# Nanobody edits against an archaeal Smr domain-containing protein

Target, an Smr domain-containing protein from Archaea: MRVKKIKTNCGDFLKLDLHFLSVWQAKEKIRQHLKIAKEFRLSGLYLIHGFNNGNKIKTYIRGGSLENSLRDRGIKSNILPVKGNPGTSGILFLPSNEYCLSEI

Starting nanobody, numbered sequentially along the chain: QVQLVESGGGLVQAGGSLRLSCTASGRNIRIDNAAWFRQAPGKERDRVSAIQVESGDTWYHDSVKGRFTISRDNAKNTVYLQMNSLKPEDTAVYYCAALVSDVYDEDETTAYWGQGTQVTVSS

Folding the sequences together gives this model.
């Protein structure tokens, strides 16, 4: 699994390509890189999951389970779409710029 | 293989100054982000300062604002922490950490931590 630091209009993110992982592997990689991103005060994570039917990673990320996990861990964040990229979702740490709160 | 090496720690009287250095060794690498942490005996590690190298944006913990300055020298792959007006409460092991990318192969960004350098501020 590849990780790349990227710049966006909403700050610096770690981009994780989760395409070929199991859901369990994806959960662990997200957890590890949330810690790293907070240590360096990045703005969050970009999570590449794809948008095909039967995508269990997308369902975990967009279906409420990731949001519950973040809340239970005390991580203030939004899970958001990435503009122009339906196969990617973002975790945006809060507080953030107002125009980033609904889409990144 | 990348290694982070801290230097510049030592013993200093209260009110004094020290400059910590953190150098990333390796071929064709770039520091993208860096941070300084500190840990006093029996305490949890705290984030002291951070820098986003390309933008120059910096962050400081409230306890060090106005006294400490983070900076970088990209040609030397080095990050600095200038510590002025030191207090006994600043006594700790100071660690640097960096997100490092390959200049020619941008497929991978990796986090590295240094081994730490002791700073002791006597009253």
């Amino acid at each position: 699994m590849r990780v790349k630091k990227i710049k966006t209009n909403c700050g610096d993110f770690l981009k994780l390509d989760l395409h070929f992982l199991s859901v369990w592997q994806a959960k662990e990689k997200i957890r590890q890189h949330l810690k790293i991103a907070k240590e360096f005060r990045l703005s969050g994570l970009y999570l590449i999951h794809g948008f095909n039917n039967g995508n269990k990673i997308k369902t975990y990320i967009r279906g409420g389970s990731l949001e519950n996990s973040l809340r239970d861990r005390g991580i203030k964040s939004n899970i958001l779409p990435v503009k122009g990229n339906p196969g990617t979702s973002g975790i945006l740490f809060l507080p953030s710029n107002e125009y980033c709160l609904s889409e990144i | 293989q990348v290694q982070l090496v801290e230097s510049g720690g030592g013993l200093v009287q209260a009110g004094g100054s020290l400059r910590l250095s953190c150098t990333a060794s390796g071929r064709n690498i770039r520091i993208d982000n860096a941070a300084w942490f500190r840990q006093a005996p029996g305490k949890e590690r705290d984030r002291v300062s951070a820098i986003q190298v390309e933008s120059g944006d910096t962050w400081y913990h409230d306890s060090v604002k106005g006294r400490f300055t983070i900076s970088r020298d990209n040609a030397k792959n080095t990050v600095y922490l200038q510590m002025n007006s030191l207090k006994p409460e600043d006594t700790a092991v100071y660690y640097c950490a960096a997100l490092v990318s390959d200049v020619y192969d941008e497929d991978e960004t990796t986090a590295y931590w240094g081994q730490g350098t002791q700073v002791t501020v006597s009253s």

All structures and effects on binding are computed predictions, not measurements.

## D107G

With D107G in CDR3, predicted binding is improved. The aspartate lies against target R2 and forms a salt bridge with it. Glycine gives that up, but it and binder D105 gain backbone hydrogen bonds to target K4, while binder A111 meets target F40. A more flexible backbone may help the loop settle. The candidate becomes the parent, the design on which further edits are made.

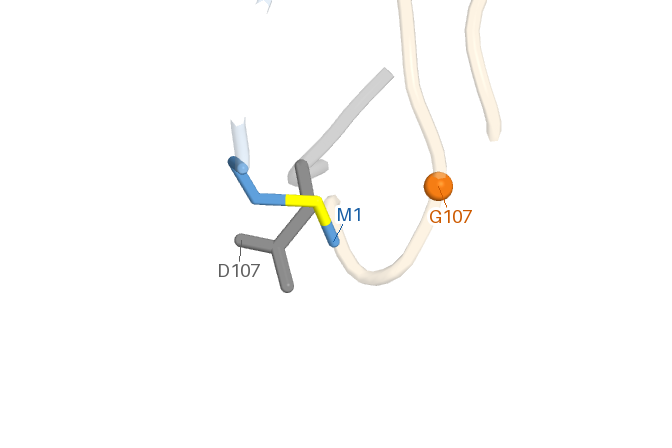
D107G near target M1, with the old binder laid onto the new pose (old side chain gray, new orange, target blue). The close-ups each come from a single predicted structure, whose polar contacts are dashed; the discussion ignores those that don't recur across predictions.

## A97T

A97T in CDR3 ranks worse than the parent and is dropped. Both residues rest against target F40, so the contacts do not explain the difference. The larger, branched threonine may fit less well beside the ring.

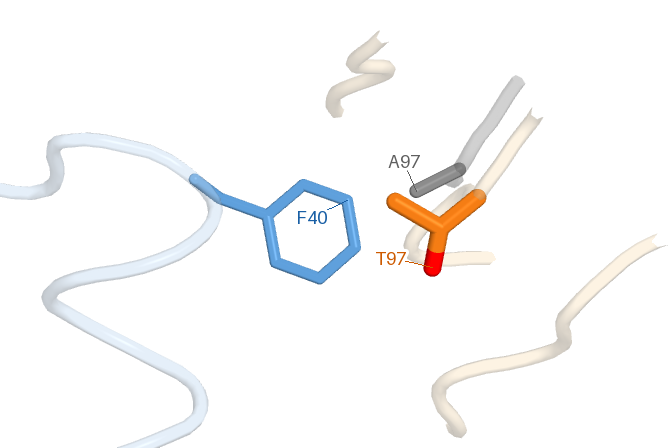
A97T beside target F40.

## E108Y

E108Y in CDR3 is predicted to strengthen binding and is kept. Glutamate touches target R2 and V3, whereas tyrosine lies against R2 and K4, whose long side chains plausibly suit an aromatic ring. Binder D105 trades its hydrogen bond to target K4 for a salt bridge with R2, and binder G107 pairs with the backbone of target K5. Elsewhere, binder A50 reaches target R41, while binder D32 and L99 lose target K5 and L42, respectively.

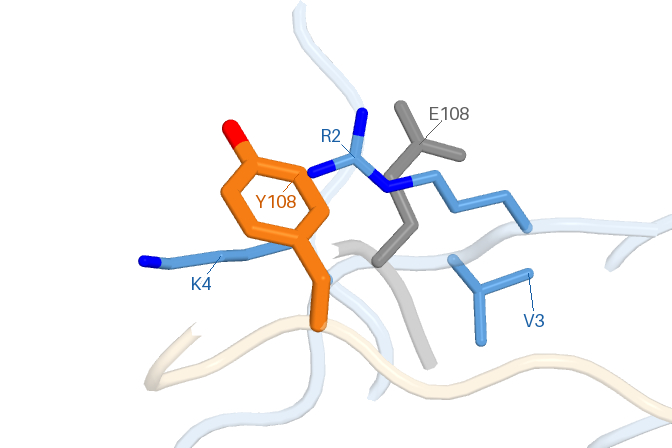
E108Y with target R2, V3 and K4, the old binder laid onto the new pose.

## A97I

A97I ranks far worse, so alanine stays. Isoleucine touches target E39 as well as F40, and binder T110 loses target R2. Together with threonine, this suggests a tight space where added bulk is increasingly costly.

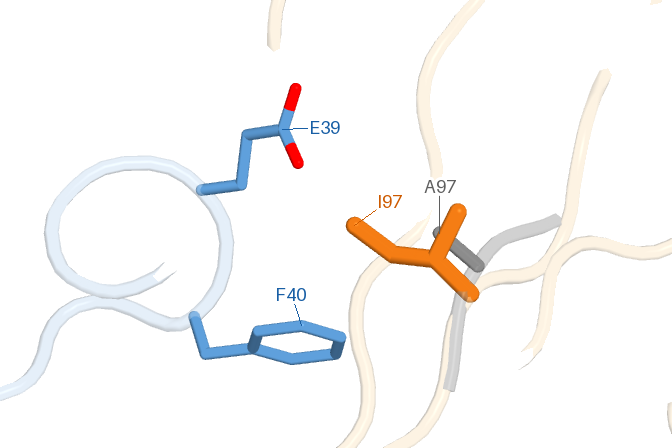
A97I beside target E39 and F40.

## L99F

L99F in CDR3 greatly reduces predicted binding and is discarded. The parent's leucine sits against target F40, but the candidate cannot be placed reliably on the target. A rigid ring may be too large here, despite being hydrophobic.

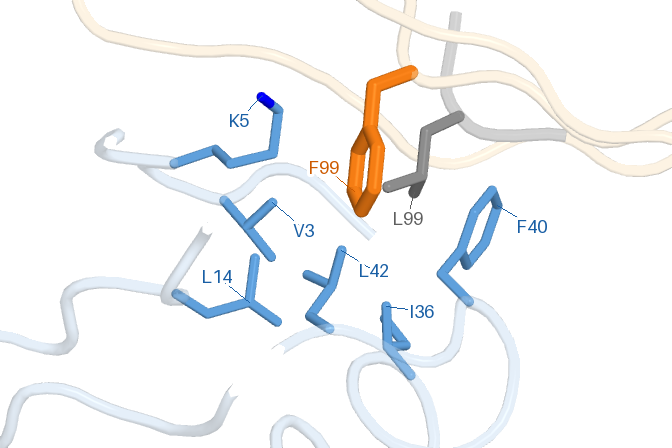
L99F among target V3, K5, L14, I36, F40 and L42.

## L99H

L99H ranks far worse, and leucine stays. With histidine replacing the side chain that meets target F40, the binding mode becomes uncertain. Ring shape, polarity or both could be responsible.

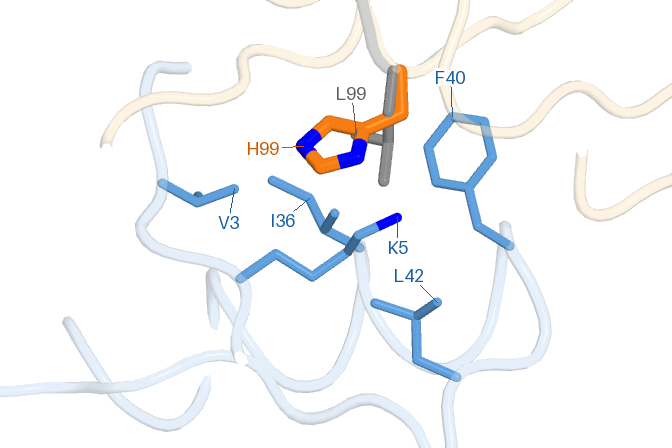
L99H laid onto the parent's pose, near target V3, K5, I36, F40 and L42.

## A34Y

A34Y in CDR1 is predicted to weaken binding sharply and is not kept. Tyrosine, like alanine, only grazes target F40. Binder D32 and A111 gain contacts with target K5 and I36, but binder G107 loses its backbone bond to target K5, and binder Y108 and A50 leave target K4 and R41. The bulk seems to shift the interface without adding useful packing of its own.

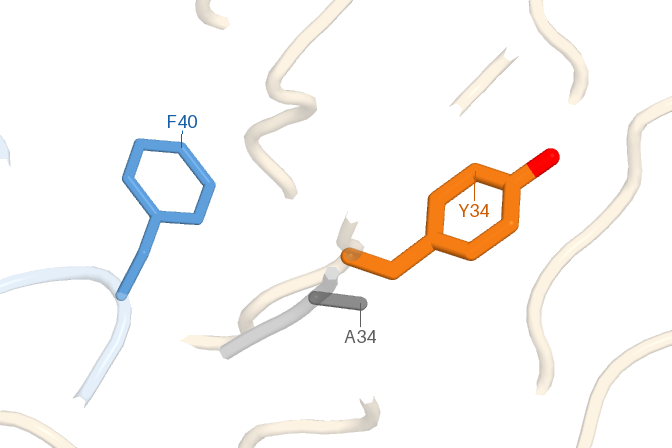
A34Y near target F40.

## T110L

Predicted binding is reduced by T110L in CDR3, so the parent stands. Threonine lies against target M1 and R2, while leucine finds no lasting partner. Binder D105 loses its salt bridge, G107 its backbone bond and A50 its contact with target R41. These losses apparently outweigh new packing by binder D32, L99 and T109.

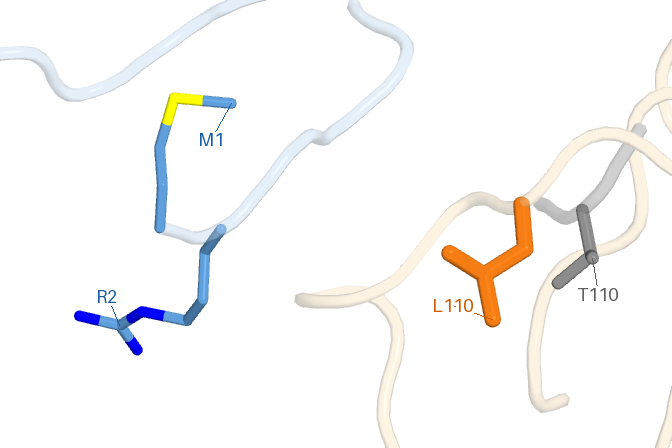
T110L near target M1 and R2.

## T109V

T109V in CDR3 ranks better and joins the parent. Valine preserves the backbone hydrogen bond with target V3 and adds packing against K5. Swapping a hydroxyl for a methyl keeps the branched shape and probably suits the hydrocarbon part of that lysine. Binder A111 exchanges a backbone bond with target M1 for contact with I36, while binder A50 and T110 let go of target R41 and R2.

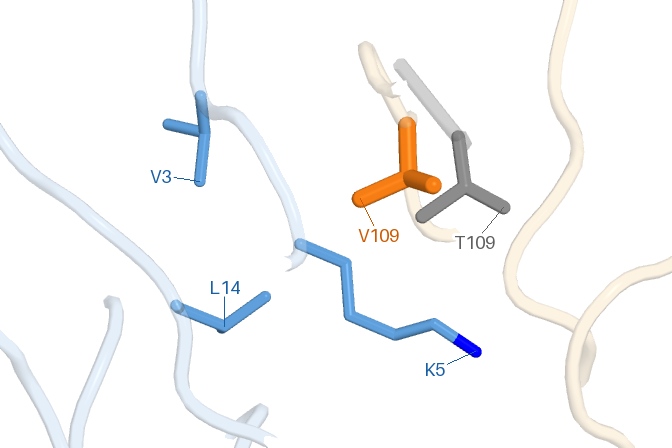
T109V with target V3, K5 and L14.

## D32I/S55D/A111E

D32I/S55D/A111E improves predicted binding, and all three edits are carried forward. In CDR1, I32 rests against target K5, which aspartate only brushes. Position 55 in CDR2 has no persistent target contact before or after. In CDR3, E111 keeps alanine's contact with target I36 and extends to F40, although it brings a negative charge near target E39. The added packing may explain the gain, but no edit is tested alone.

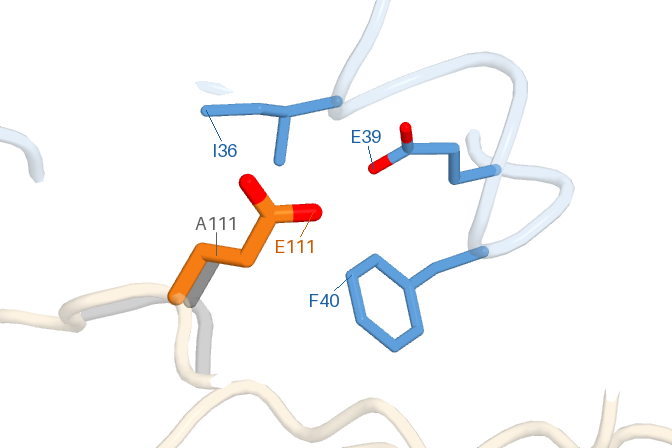
A111E with target I36, E39 and F40.

## V109A

V109A ranks far worse and is rejected. The backbone bond with target V3 survives, but alanine loses valine's packing against target K5. As with the threonine comparison, this suggests that nonpolar bulk here matters beyond backbone pairing.

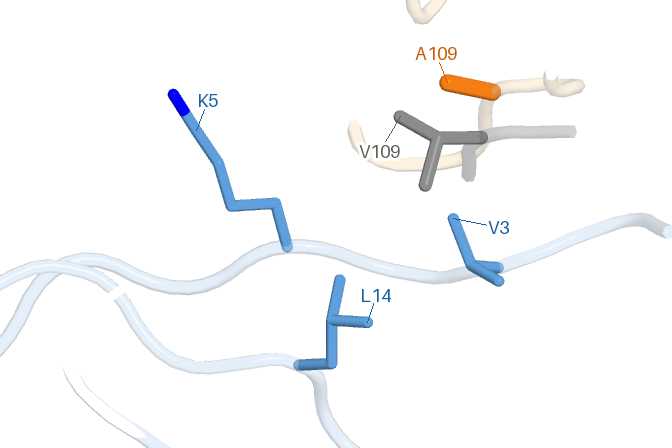
V109A with target V3, K5 and L14.

## D105E/Y108N/V109I

Predicted binding falls steeply with D105E/Y108N/V109I, and the parent is retained. The edits lengthen the acid paired with target R2, remove the ring lying on R2 and K4, and enlarge the side chain against K5. No dependable complex emerges, and their effects cannot be separated.

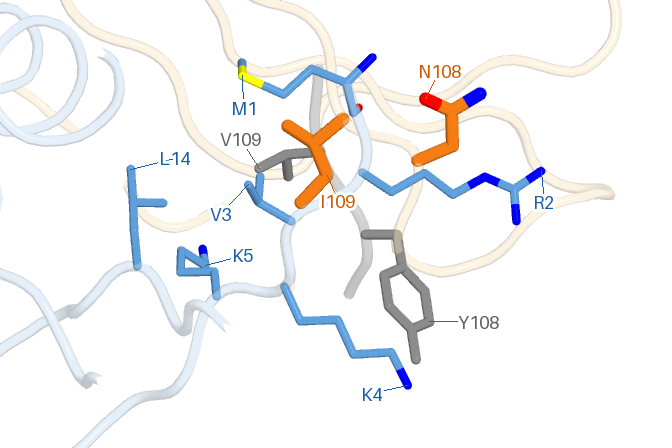
Y108N and V109I with target M1 through K5 and L14.

## L99I/G107L/E111Q

L99I/G107L/E111Q ranks far worse and is set aside. In the parent, L99 and E111 touch target F40, and G107 pairs with target K5. The candidate's placement is uncertain. Altered branching at 99, bulk at 107 or loss of charge at 111 could each contribute.

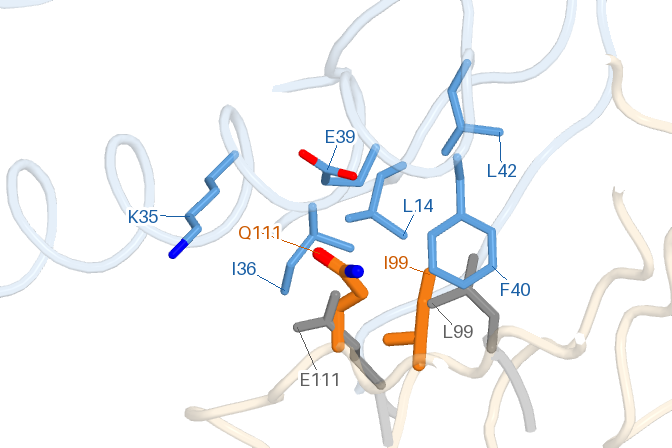
L99I and E111Q among target L14, K35, I36, E39, F40 and L42.

## E106Y/G107D/Y108L

E106Y/G107D/Y108L is predicted to weaken binding greatly and is not adopted. Binder Y106 loses glutamate's marginal contact with target K4. Binder D107 keeps the backbone bond with target K5 and touches K4, while L108 holds target R2 but loses K4. Binder V109 gains packing against target V3, but the salt bridge from binder D105 to target R2 disappears. Losing that bridge and the ring at 108 may matter, though neither is isolated.

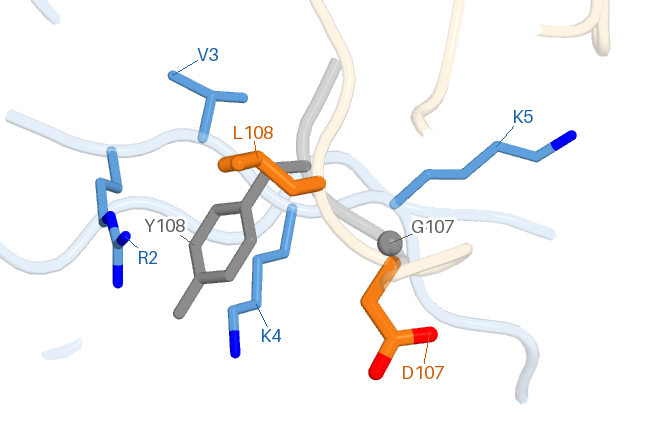
G107D and Y108L with target R2, V3, K4 and K5.

## N33D/A97G/Y108D

N33D/A97G/Y108D ranks far worse, leaving the parent in place. Binder N33 in CDR1 hydrogen-bonds to target K5 and, like binder A97, touches target F40. The edits put a charge at 33, remove the methyl at 97 and strip away the ring that meets target R2 and K4. The prediction settles on no convincing arrangement, even though both new acids replace neighbours of basic target residues. The cause remains unresolved.

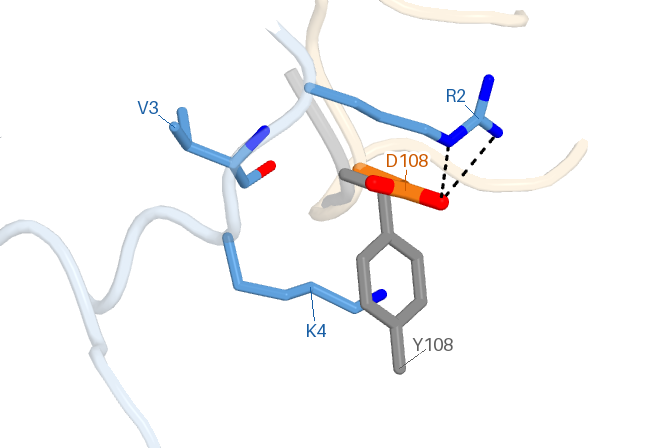
Y108D with target R2, V3 and K4.

## L99Y

With L99Y, predicted binding is greatly reduced, and the edit is dropped. Leucine's contact with target F40 gives way to an unreliable pose. Phenylalanine, histidine and tyrosine differ in polarity yet fare alike, which points to ring size or shape as the problem.

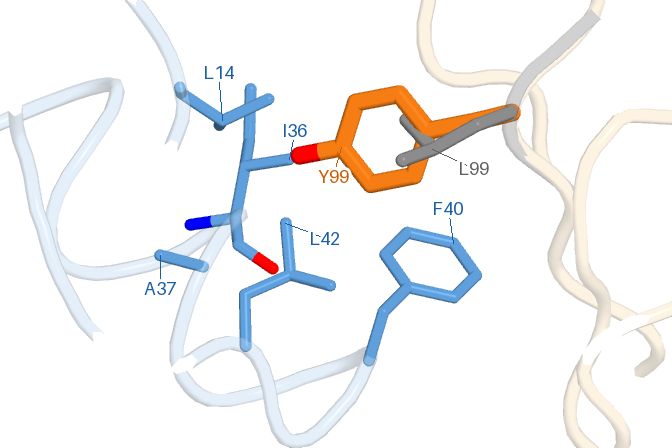
L99Y laid onto the parent's pose, near target L14, I36, A37, F40 and L42.

## D32I/S55D/G107/Y108/V109/A111E in combination

The best design carries D32I/S55D/D107G/E108Y/T109V/A111E. It ranks far better than the starting nanobody, and its interface is predicted with confidence.

Final sequence: QVQLVESGGGLVQAGGSLRLSCTASGRNIRIINAAWFRQAPGKERDRVSAIQVEDGDTWYHDSVKGRFTISRDNAKNTVYLQMNSLKPEDTAVYYCAALVSDVYDEGYVTEYWGQGTQVTVSS

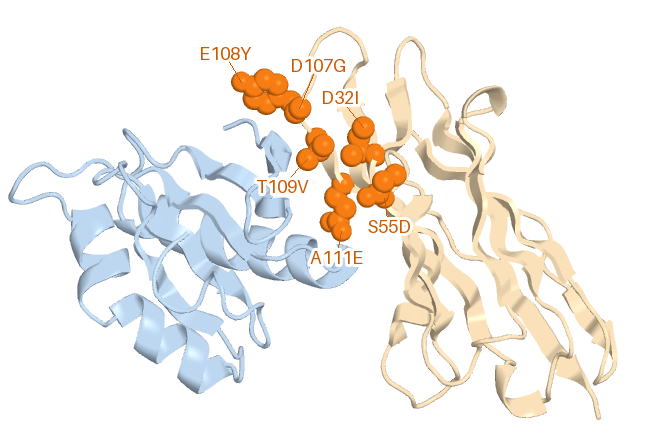
The final complex, with the target pale blue, the binder pale orange and side chains that differ from the start as orange spheres.

## What the predictions favor

Along target R2 to K5, the predictions favor backbone pairing through binder positions 107 and 109. The preferred CDR3 has glycine at 107, tyrosine at 108 against target R2 and K4, and valine at 109 against K5, with aspartate at 105 bridging to R2. Binder I32 also packs against target K5, while binder N33 and Q52 hydrogen-bond to it.

Around target F40, they favor a small alanine at binder position 97 and leucine at 99, alongside binder N33, A35 and E111. Nearby, binder F37 meets target E39, binder R47 hydrogen-bonds to the backbone of target K38, and binder R47 and W59 lie against target R41.

The binder edits to avoid, on these predictions, are rings at 99, larger branched residues at 97, tyrosine at 34, alanine at 109 and leucine at 110. Charge matching alone is a poor guide: target R2, K4 and K5 are basic, yet replacing the binder's acids at 107 and 108 with glycine and tyrosine improves predicted binding in each case.